User: The target is the pollen allergen Phl p 11, from Phleum pratense.

Target sequence: DKGPGFVVTGRVYCDPCRAGFETNVSHNVQGATVAVDCRPFNGGESKLKAEATTDGLGWYKIEIDQDHQEEICEVVLAKSPDTTCSEIEEFRDRARVPLTSNNGIKQQGIRYANPIAFFRKEPLKECGGILQAYDLRDAPETP

Starting minibinder sequence: MDKEKIEEVIKDLPEEDEKKVKKTLKRLQPYYEEYGKDFVKKLVKMQQKNNGDDPLKYILQILN

A model of the two together, with the target as the first chain:
């Protein structure tokens, strides 16, 4: 009997403002390399399970043919094809993804990971103005 | 940024988390210098909303 199959999918983008979120000057990264690493809950080494590259819209799909119960799995950035946007920030380089059928909600085998991003080494000059526009959405409280 | 507050928040963190906090603060420094604390606090909250990242809670403590 085959074990359950999973398709892990997600998106990789460039964060040219080093903002930590996607903005109107961000772009999808085609050809980026990502990997799925899993480690046991009880402690132990992370192990590479699969690698993939992103398509023309920045999406990857990784087929996993085993159930990874009792493991913590993450999609991790490995390599950017874009030398102008290839910086990896440790807390922004991965997204957790459950690779087990024992999660109670969906049994379809598709697992969506949050988008992850490479960064420019230096922010674009216009980024201050761009980010100020986002600031307006959280107008400060006034008494 | 307040160096004393930074040291207070990071002193008991695991080394990995300390590195992440310091690197995040370095990324935010130019925006802090030009636009001030309240602007950066809003950026971090926007980042947290999109990612839910643990190091960001320590950044908010430092900026509080």
């Amino acid at each position: 009997d085959k074990g359950p199959g999973f398709v892990v999918t997600g998106r990789v983008y460039c964060d040219p403002c080093r903002a930590g979120f996607e903005t109107n000057v961000s772009h999808n990264v085609q050809g980026a390399t990502v990997a799925v690493d899993c480690r046991p809950f009880n402690g132990g080494e992370s192990k590479l399970k699969a690698e993939a590259t992103t398509d023309g819209l920045g999406w990857y799909k990784i087929e996993i043919d085993q159930d990874h119960q009792e493991e913590i799995c993450e999609v991790v950035l490995a390599k950017s094809p874009d030398t102008t946007c290839s910086e990896i920030e440790e807390f922004r380089d991965r997204a957790r993804v459950p690779l087990t059928s024992n999660n109670g909600i969906k049994q379809q085998g598709i697992r969506y990971a949050n988008p992850i991003a490479f960064f420019r080494k230096e922010p674009l000059k216009e980024c201050g103005g761009i980010l100020q526009a986002y600031d307006l959405r959280d107008a400060p409280e006034t008494p | 940024m307040d160096k004393e507050k930074i040291e207070e928040v990071i002193k008991d963190l695991p080394e990995e988390d300390e590195k992440k906090v310091k690197k995040t603060l370095k990324r935010l420094q130019p925006y802090y210098e030009e636009y001030g604390k309240d602007f950066v606090k809003k950026l971090v909250k926007m980042q947290q909303k999109n990612n839910g990242d643990d190091p960001l809670k320590y950044i908010l403590q430092i900026l509080n």

Reply: All structures and outcomes here are computed rather than measured, with each design judged at its predicted interface.

User: The binder's Asp53 sits in a loop, against the target's Phe91. Does Asp53Lys compromise recognition of the target?

Reply: Yes, predicted recognition is compromised, so the starting design remains the baseline. The mutant cannot be placed reliably, but reversing the charge may be unwelcome near the target's Arg92.

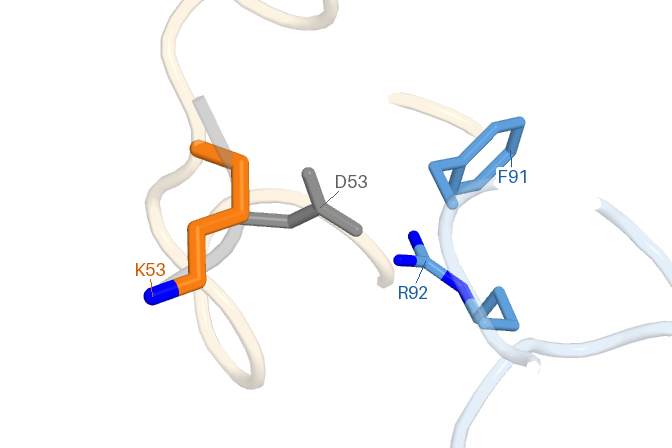
Asp53Lys is shown near target Phe91 and Arg92, with the old side chain gray, the new one orange and target residues blue. Throughout, dashed lines are the polar contacts of just the one model drawn; only those that persist from model to model count as bonds in the text.

User: In binder helix 3, Gln47 hydrogen-bonds to the backbone of target Ala19 and touches Ala19, Gly20 and Phe21. Is Gln47Met favourable or unfavourable for binding?

Reply: Neither; it looks neutral in the prediction and is not kept. Methionine retains target Gly20 and Phe21 but loses the hydrogen bond. New bonds from binder Thr24 and Asn50 may compensate.

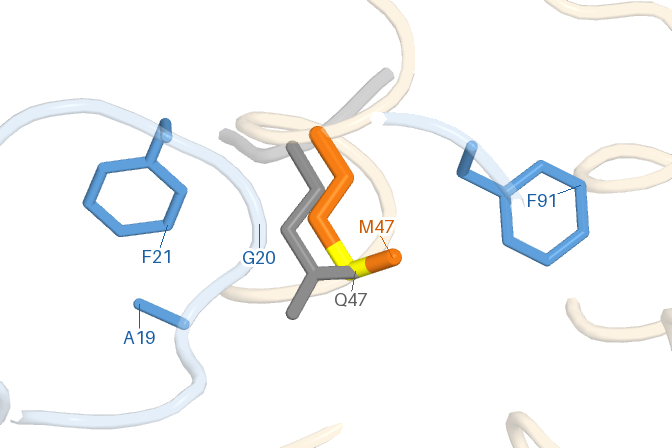
Gln47Met is shown with target Ala19, Gly20, Phe21 and Phe91.

User: Back at binder Asp53, beside target Phe91, is there any binding penalty from Asp53Leu?

Reply: Yes, a predicted penalty, so aspartate stays. No dependable binding geometry emerges. Leucine is roughly the same shape, which suggests that the carboxylate matters.

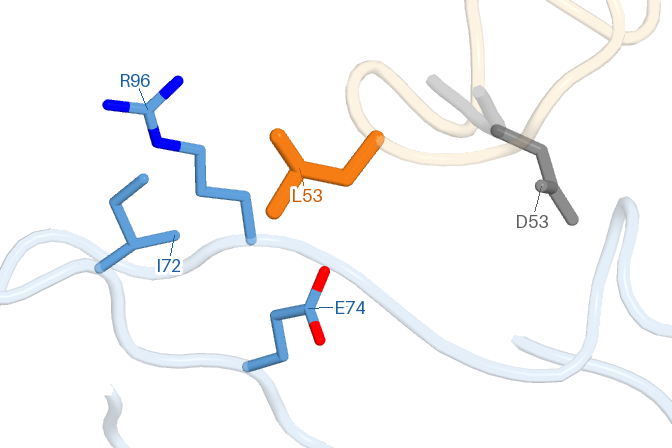
Asp53Leu is shown near target Ile72, Glu74 and Arg96, with the old binder laid onto the new pose.

User: Lys23, in binder helix 2, rests against target Glu90. Should the Lys23Arg mutant be considered a downgrade from the baseline?

Reply: No, it is computed to be essentially a lateral move, and the baseline stands. Keeping the positive charge may be why, though the new contacts are too uncertain to tell.

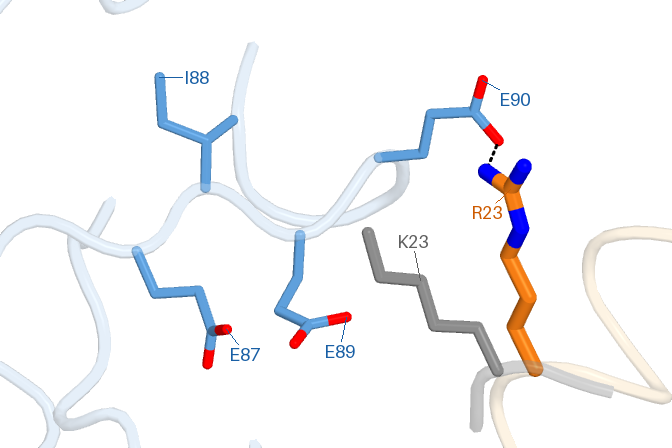
Lys23Arg is shown with target Glu87, Ile88, Glu89 and Glu90.

User: Met46, in binder helix 3, lies against target Phe21 and Tyr134. In which direction does Met46Leu push binding?

Reply: Downward, by prediction, so it is dropped. Both side chains are hydrophobic, and without a trustworthy model of the complex the loss is unexplained.

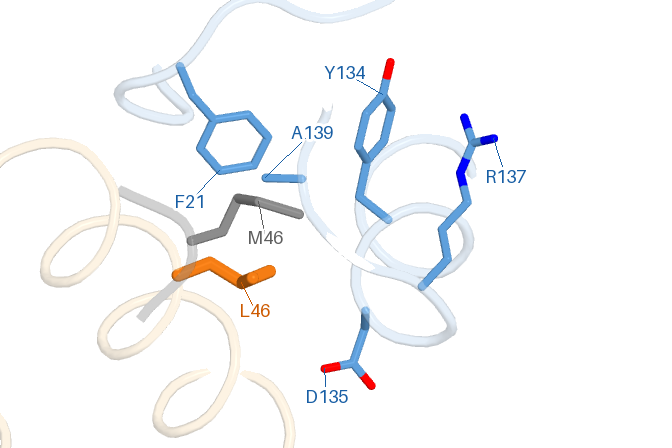
Met46Leu is shown with target residues including Phe21 and Tyr134.

User: Arg27, in binder helix 2, touches target Arg18 and Phe119 and hydrogen-bonds to the former's backbone. Does Arg27Asp compromise recognition?

Reply: No, modelled recognition is essentially unaffected, and arginine stays. Aspartate forms salt bridges with target Arg18 and Arg92 but approaches the like-charged Glu89, while binder Lys42 loses its bridge to target Asp135. The gains and losses may cancel.

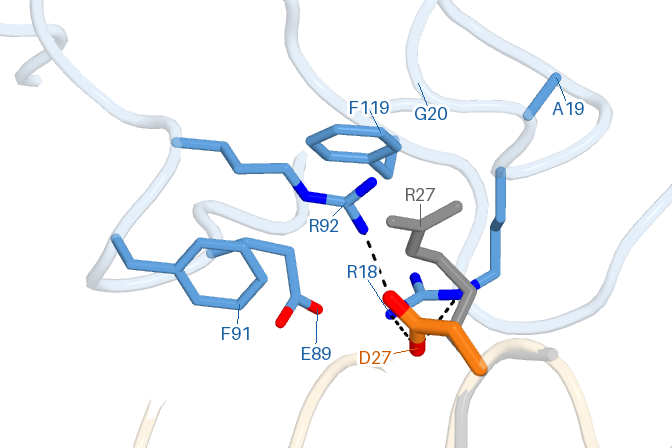
Arg27Asp is shown with target residues including Arg18, Glu89, Arg92 and Phe119.

User: Leu56, in binder helix 4, leans on target Phe91. State whether Leu56Met is favourable or unfavourable for binding.

Reply: Unfavourable in the prediction, so leucine is retained. The mutant's placement is uncertain, leaving no contacts to explain the result.

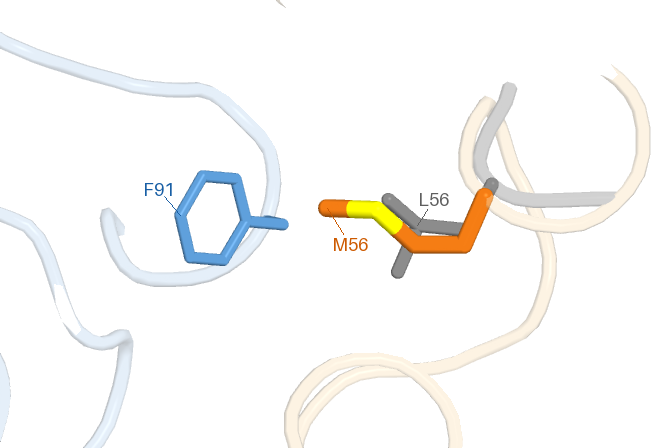
Leu56Met is shown near target Phe91, with the old binder laid onto the new pose.

User: Asn50, in binder helix 3, touches target Phe21. Any binding penalty from Asn50Lys?

Reply: None; it's a large predicted bonus, and this mutant becomes the baseline. Lysine still meets target Phe21, and its longer hydrocarbon stem may suit the ring. Elsewhere, target Arg92 gains a contact with binder Asn51 and a salt bridge with binder Asp53, although some other packing is lost. Part of the benefit may therefore be indirect.

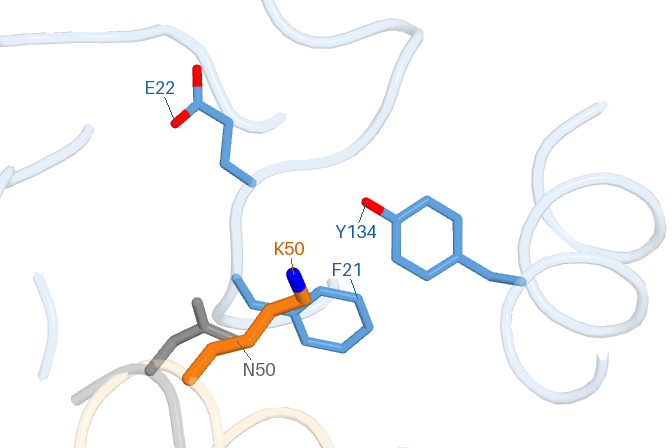
Asn50Lys is shown with target Phe21, Glu22 and Tyr134.

User: Binder Met46 now touches only target Phe21. Is Met46Trp a downgrade from this baseline?

Reply: No, it is predicted to be a lateral move and is not adopted. Tryptophan reaches target Phe21, Tyr134 and Ala139 and hydrogen-bonds to the Tyr134 backbone. There seems to be room for bulk, but the added contacts bring no clear advantage.

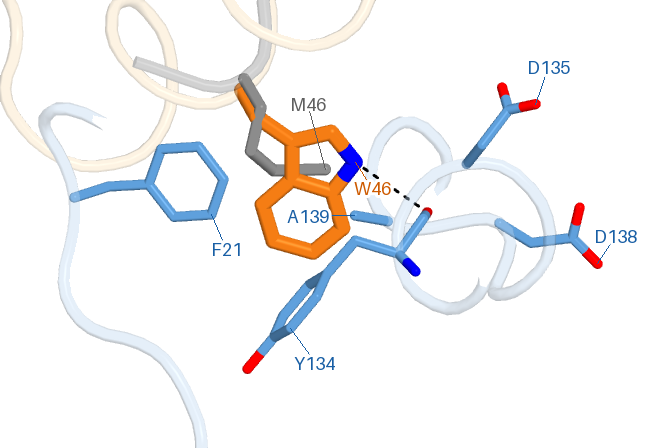
Met46Trp is shown with target residues including Phe21, Tyr134 and Ala139.

User: Lys42, in binder helix 3, has no consistent target partner in this baseline. In which direction does Lys42Arg push binding?

Reply: Nowhere; predicted binding stays put, as does the baseline. Arginine forms a salt bridge with target Asp135, while binder Lys50 comes near the like-charged target Arg137. That repulsion, or the cost of shedding water, may offset the bridge.

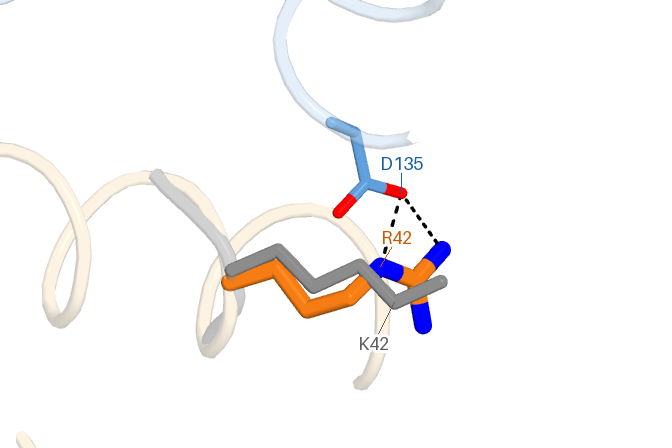
Lys42Arg is shown with target Asp135.

User: Binder Asp53 now both touches target Phe91 and pairs with target Arg92. Does Asp53Met compromise recognition?

Reply: Yes, computed recognition suffers, and aspartate stays. Methionine keeps the contact with target Phe91 but cannot make the salt bridge. Together with the lysine and leucine results, this suggests that negative charge is what counts here.

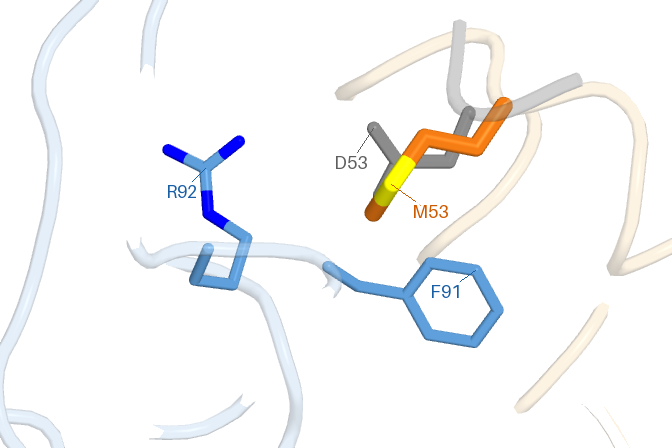
Asp53Met is shown with target Phe91 and Arg92.

User: Returning to binder Met46, against target Phe21, is Met46Ile favourable or unfavourable?

Reply: Neither; it is modelled as neutral, so the baseline is unchanged. Isoleucine touches target Phe21 and Leu136, apparently exchanging one adequate hydrophobic fit for another. The contacts do not explain why leucine fares worse, though that comparison uses a different baseline.

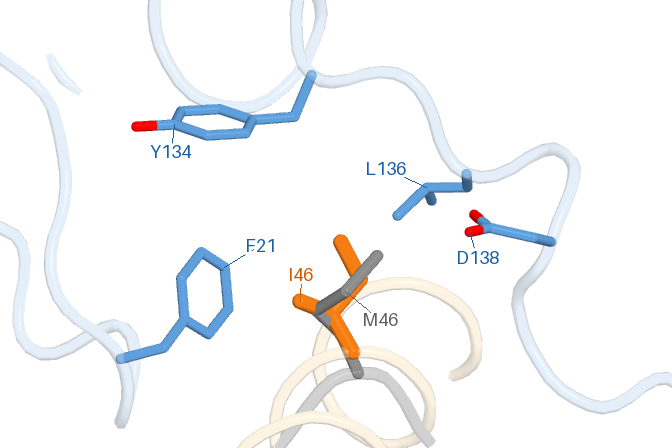
Met46Ile is shown with target Phe21, Tyr134, Leu136 and Asp138.

User: Tyr35, in binder helix 2, lies on target Gly128 and Gln132, while binder Asp53 engages target Phe91 and Arg92. Any binding penalty from Tyr35His together with Asp53Tyr?

Reply: Yes, a large predicted penalty, and neither is kept. The complex has no reliable arrangement. Removing the charge that pairs with target Arg92 plausibly contributes, but the blame cannot be divided between the replacements.

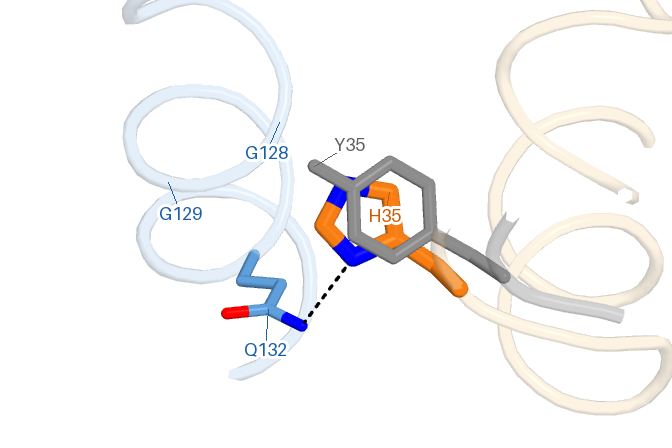
Tyr35His is shown with target Gly128, Gly129 and Gln132.

User: Binder Gln47 now contacts just target Gly20. Should Gln47Glu be considered a downgrade?

Reply: No, a predicted upgrade, and it joins Asn50Lys in the baseline. Glutamate keeps target Gly20 and adds packing and a salt bridge with target Arg92. Its shape is nearly that of glutamine, so charge is the likely cause. Binder Lys23 also gains a bridge to target Glu90.

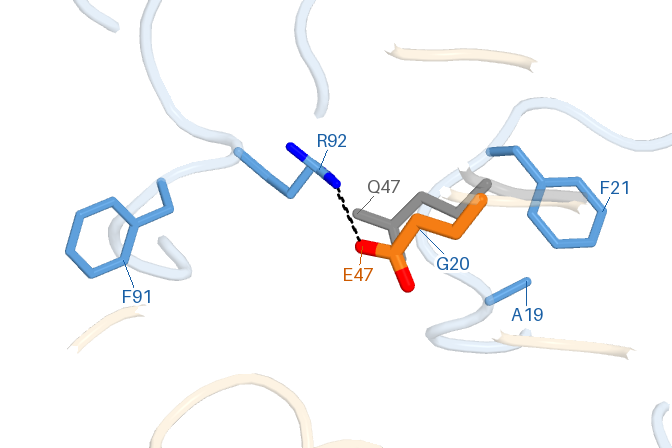
Gln47Glu is shown with target residues including Gly20 and Arg92.

User: Asn51, in binder helix 3, hydrogen-bonds to the backbone of target Gly20 and touches target Arg92. Which way does Asn51Thr push binding?

Reply: Neither way in the prediction, so asparagine remains. Threonine keeps the contact with target Arg92 but loses the hydrogen bond. A new bond from binder Lys42 to the backbone of target Ala139 may make up for it.

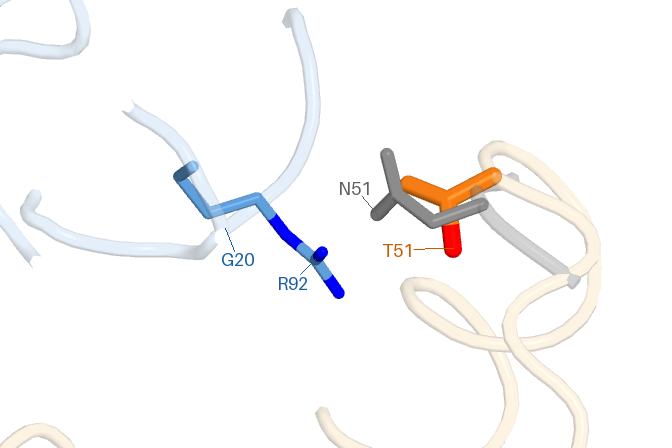
Asn51Thr is shown with target Gly20 and Arg92.

User: Binder Tyr35 currently rests on Gly128, in a target helix. Does Tyr35Leu compromise recognition?

Reply: Yes, recognition is predicted to weaken, so tyrosine stays. Leucine touches target Gly128 and Gln132, but a flat ring may better cover the backbone that glycine leaves exposed. Binder Lys23 also loses its bridge to target Glu90, so the cause may not be purely local.

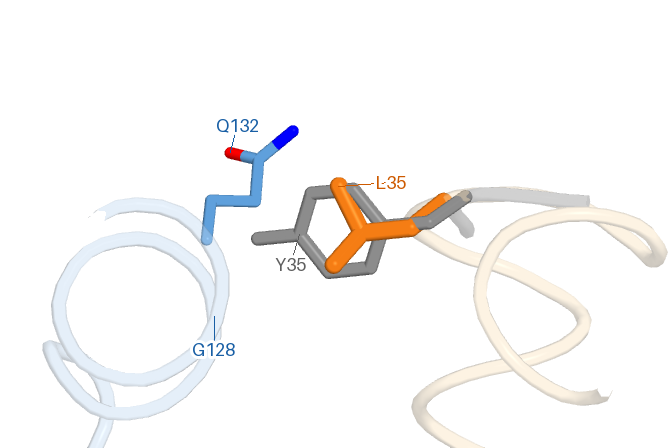
Tyr35Leu is shown with target Gly128 and Gln132.

User: Lys20, in binder helix 2, touches target Phe91, and binder Met46 touches target Phe21. State whether Lys20Phe with Met46Ile is favourable or unfavourable.

Reply: Favourable, by prediction, and both enter the baseline. Binder Phe20 meets target Phe91, while binder Ile46 meets target Phe21 and Leu136. Aromatic packing is a plausible reason, since Met46Ile alone looks neutral on an earlier baseline. Without a Lys20Phe single mutant, however, the credit belongs to the pair.

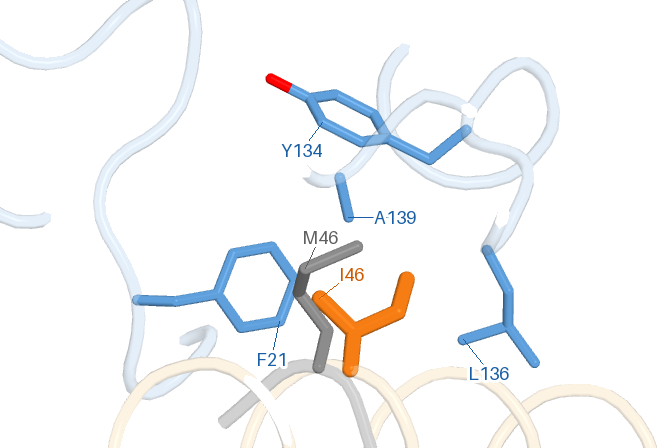
Met46Ile is shown with target Phe21, Tyr134, Leu136 and Ala139.

User: Lys49, in binder helix 3, only grazes target Glu141, and binder Leu56 now just brushes target Arg92. Any binding penalty from Lys49Glu with Leu56His?

Reply: None predicted, and no bonus either, so neither is carried forward. Glutamate touches target Leu136 and forms a salt bridge with target Arg137, while histidine remains marginal. Binder Lys45 also approaches that arginine, and their repulsion may cancel the gain.

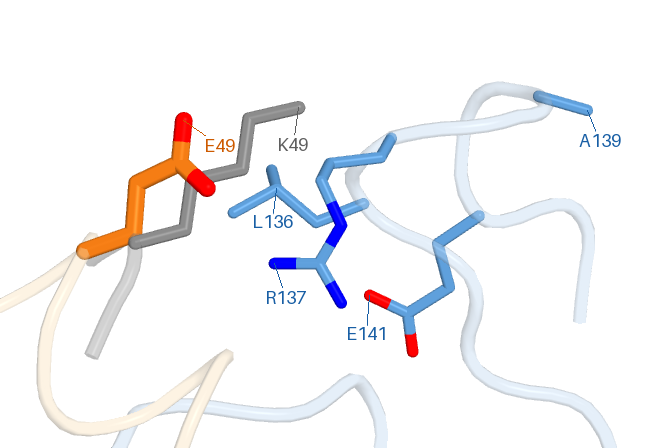
Lys49Glu is shown with target Leu136, Arg137, Ala139 and Glu141.

User: Which design comes out best overall?

Reply: The one carrying Lys20Phe, Met46Ile, Gln47Glu and Asn50Lys. Its predicted binding is far better than the starting design's, with moderate confidence in the modelled interface.

Its sequence is: MDKEKIEEVIKDLPEEDEKFVKKTLKRLQPYYEEYGKDFVKKLVKIEQKKNGDDPLKYILQILN

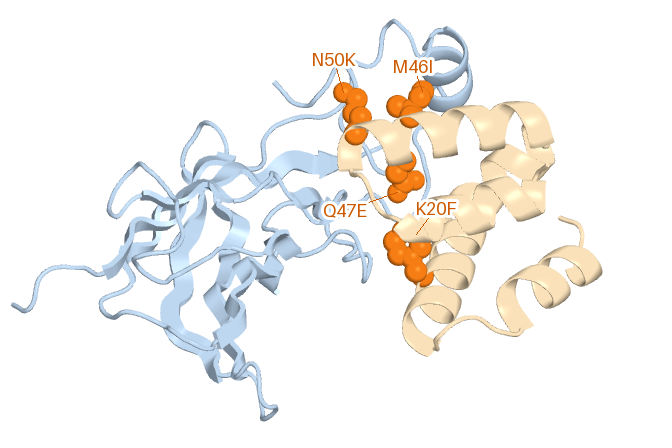
The whole final complex is shown with the target pale blue, the binder pale orange and the side chains that differ from the start as orange spheres.

User: What does this target want from a binder?

Reply: The predictions favour acidic side chains around target Arg92, supplied by binder Glu47 and Asp53. They also favour nonpolar cover for the target's Phe21 and Phe91. The former is met by binder Lys50 and a hydrophobic residue at position 46, where methionine, isoleucine and tryptophan perform alike. The latter is met by binder Phe20, whose benefit is seen only alongside Ile46, while nearby binder Lys19 and Lys23 pair with target Glu90.

Binder Tyr31, Tyr35 and Phe39 lay aromatic rings along the target helix bearing Gly128, Leu131 and Gln132, although only position 35 is probed. Binder Arg27 and Asn51 hydrogen-bond to the target backbone, yet each tolerates the replacement tried.

The predictions argue against giving up the binder's charge at 53 or its tyrosine at 35 and, at least in the starting design, against leucine at 46 or methionine at 56. Extra salt bridges to target Asp135 or Arg137 bring no clear computed gain.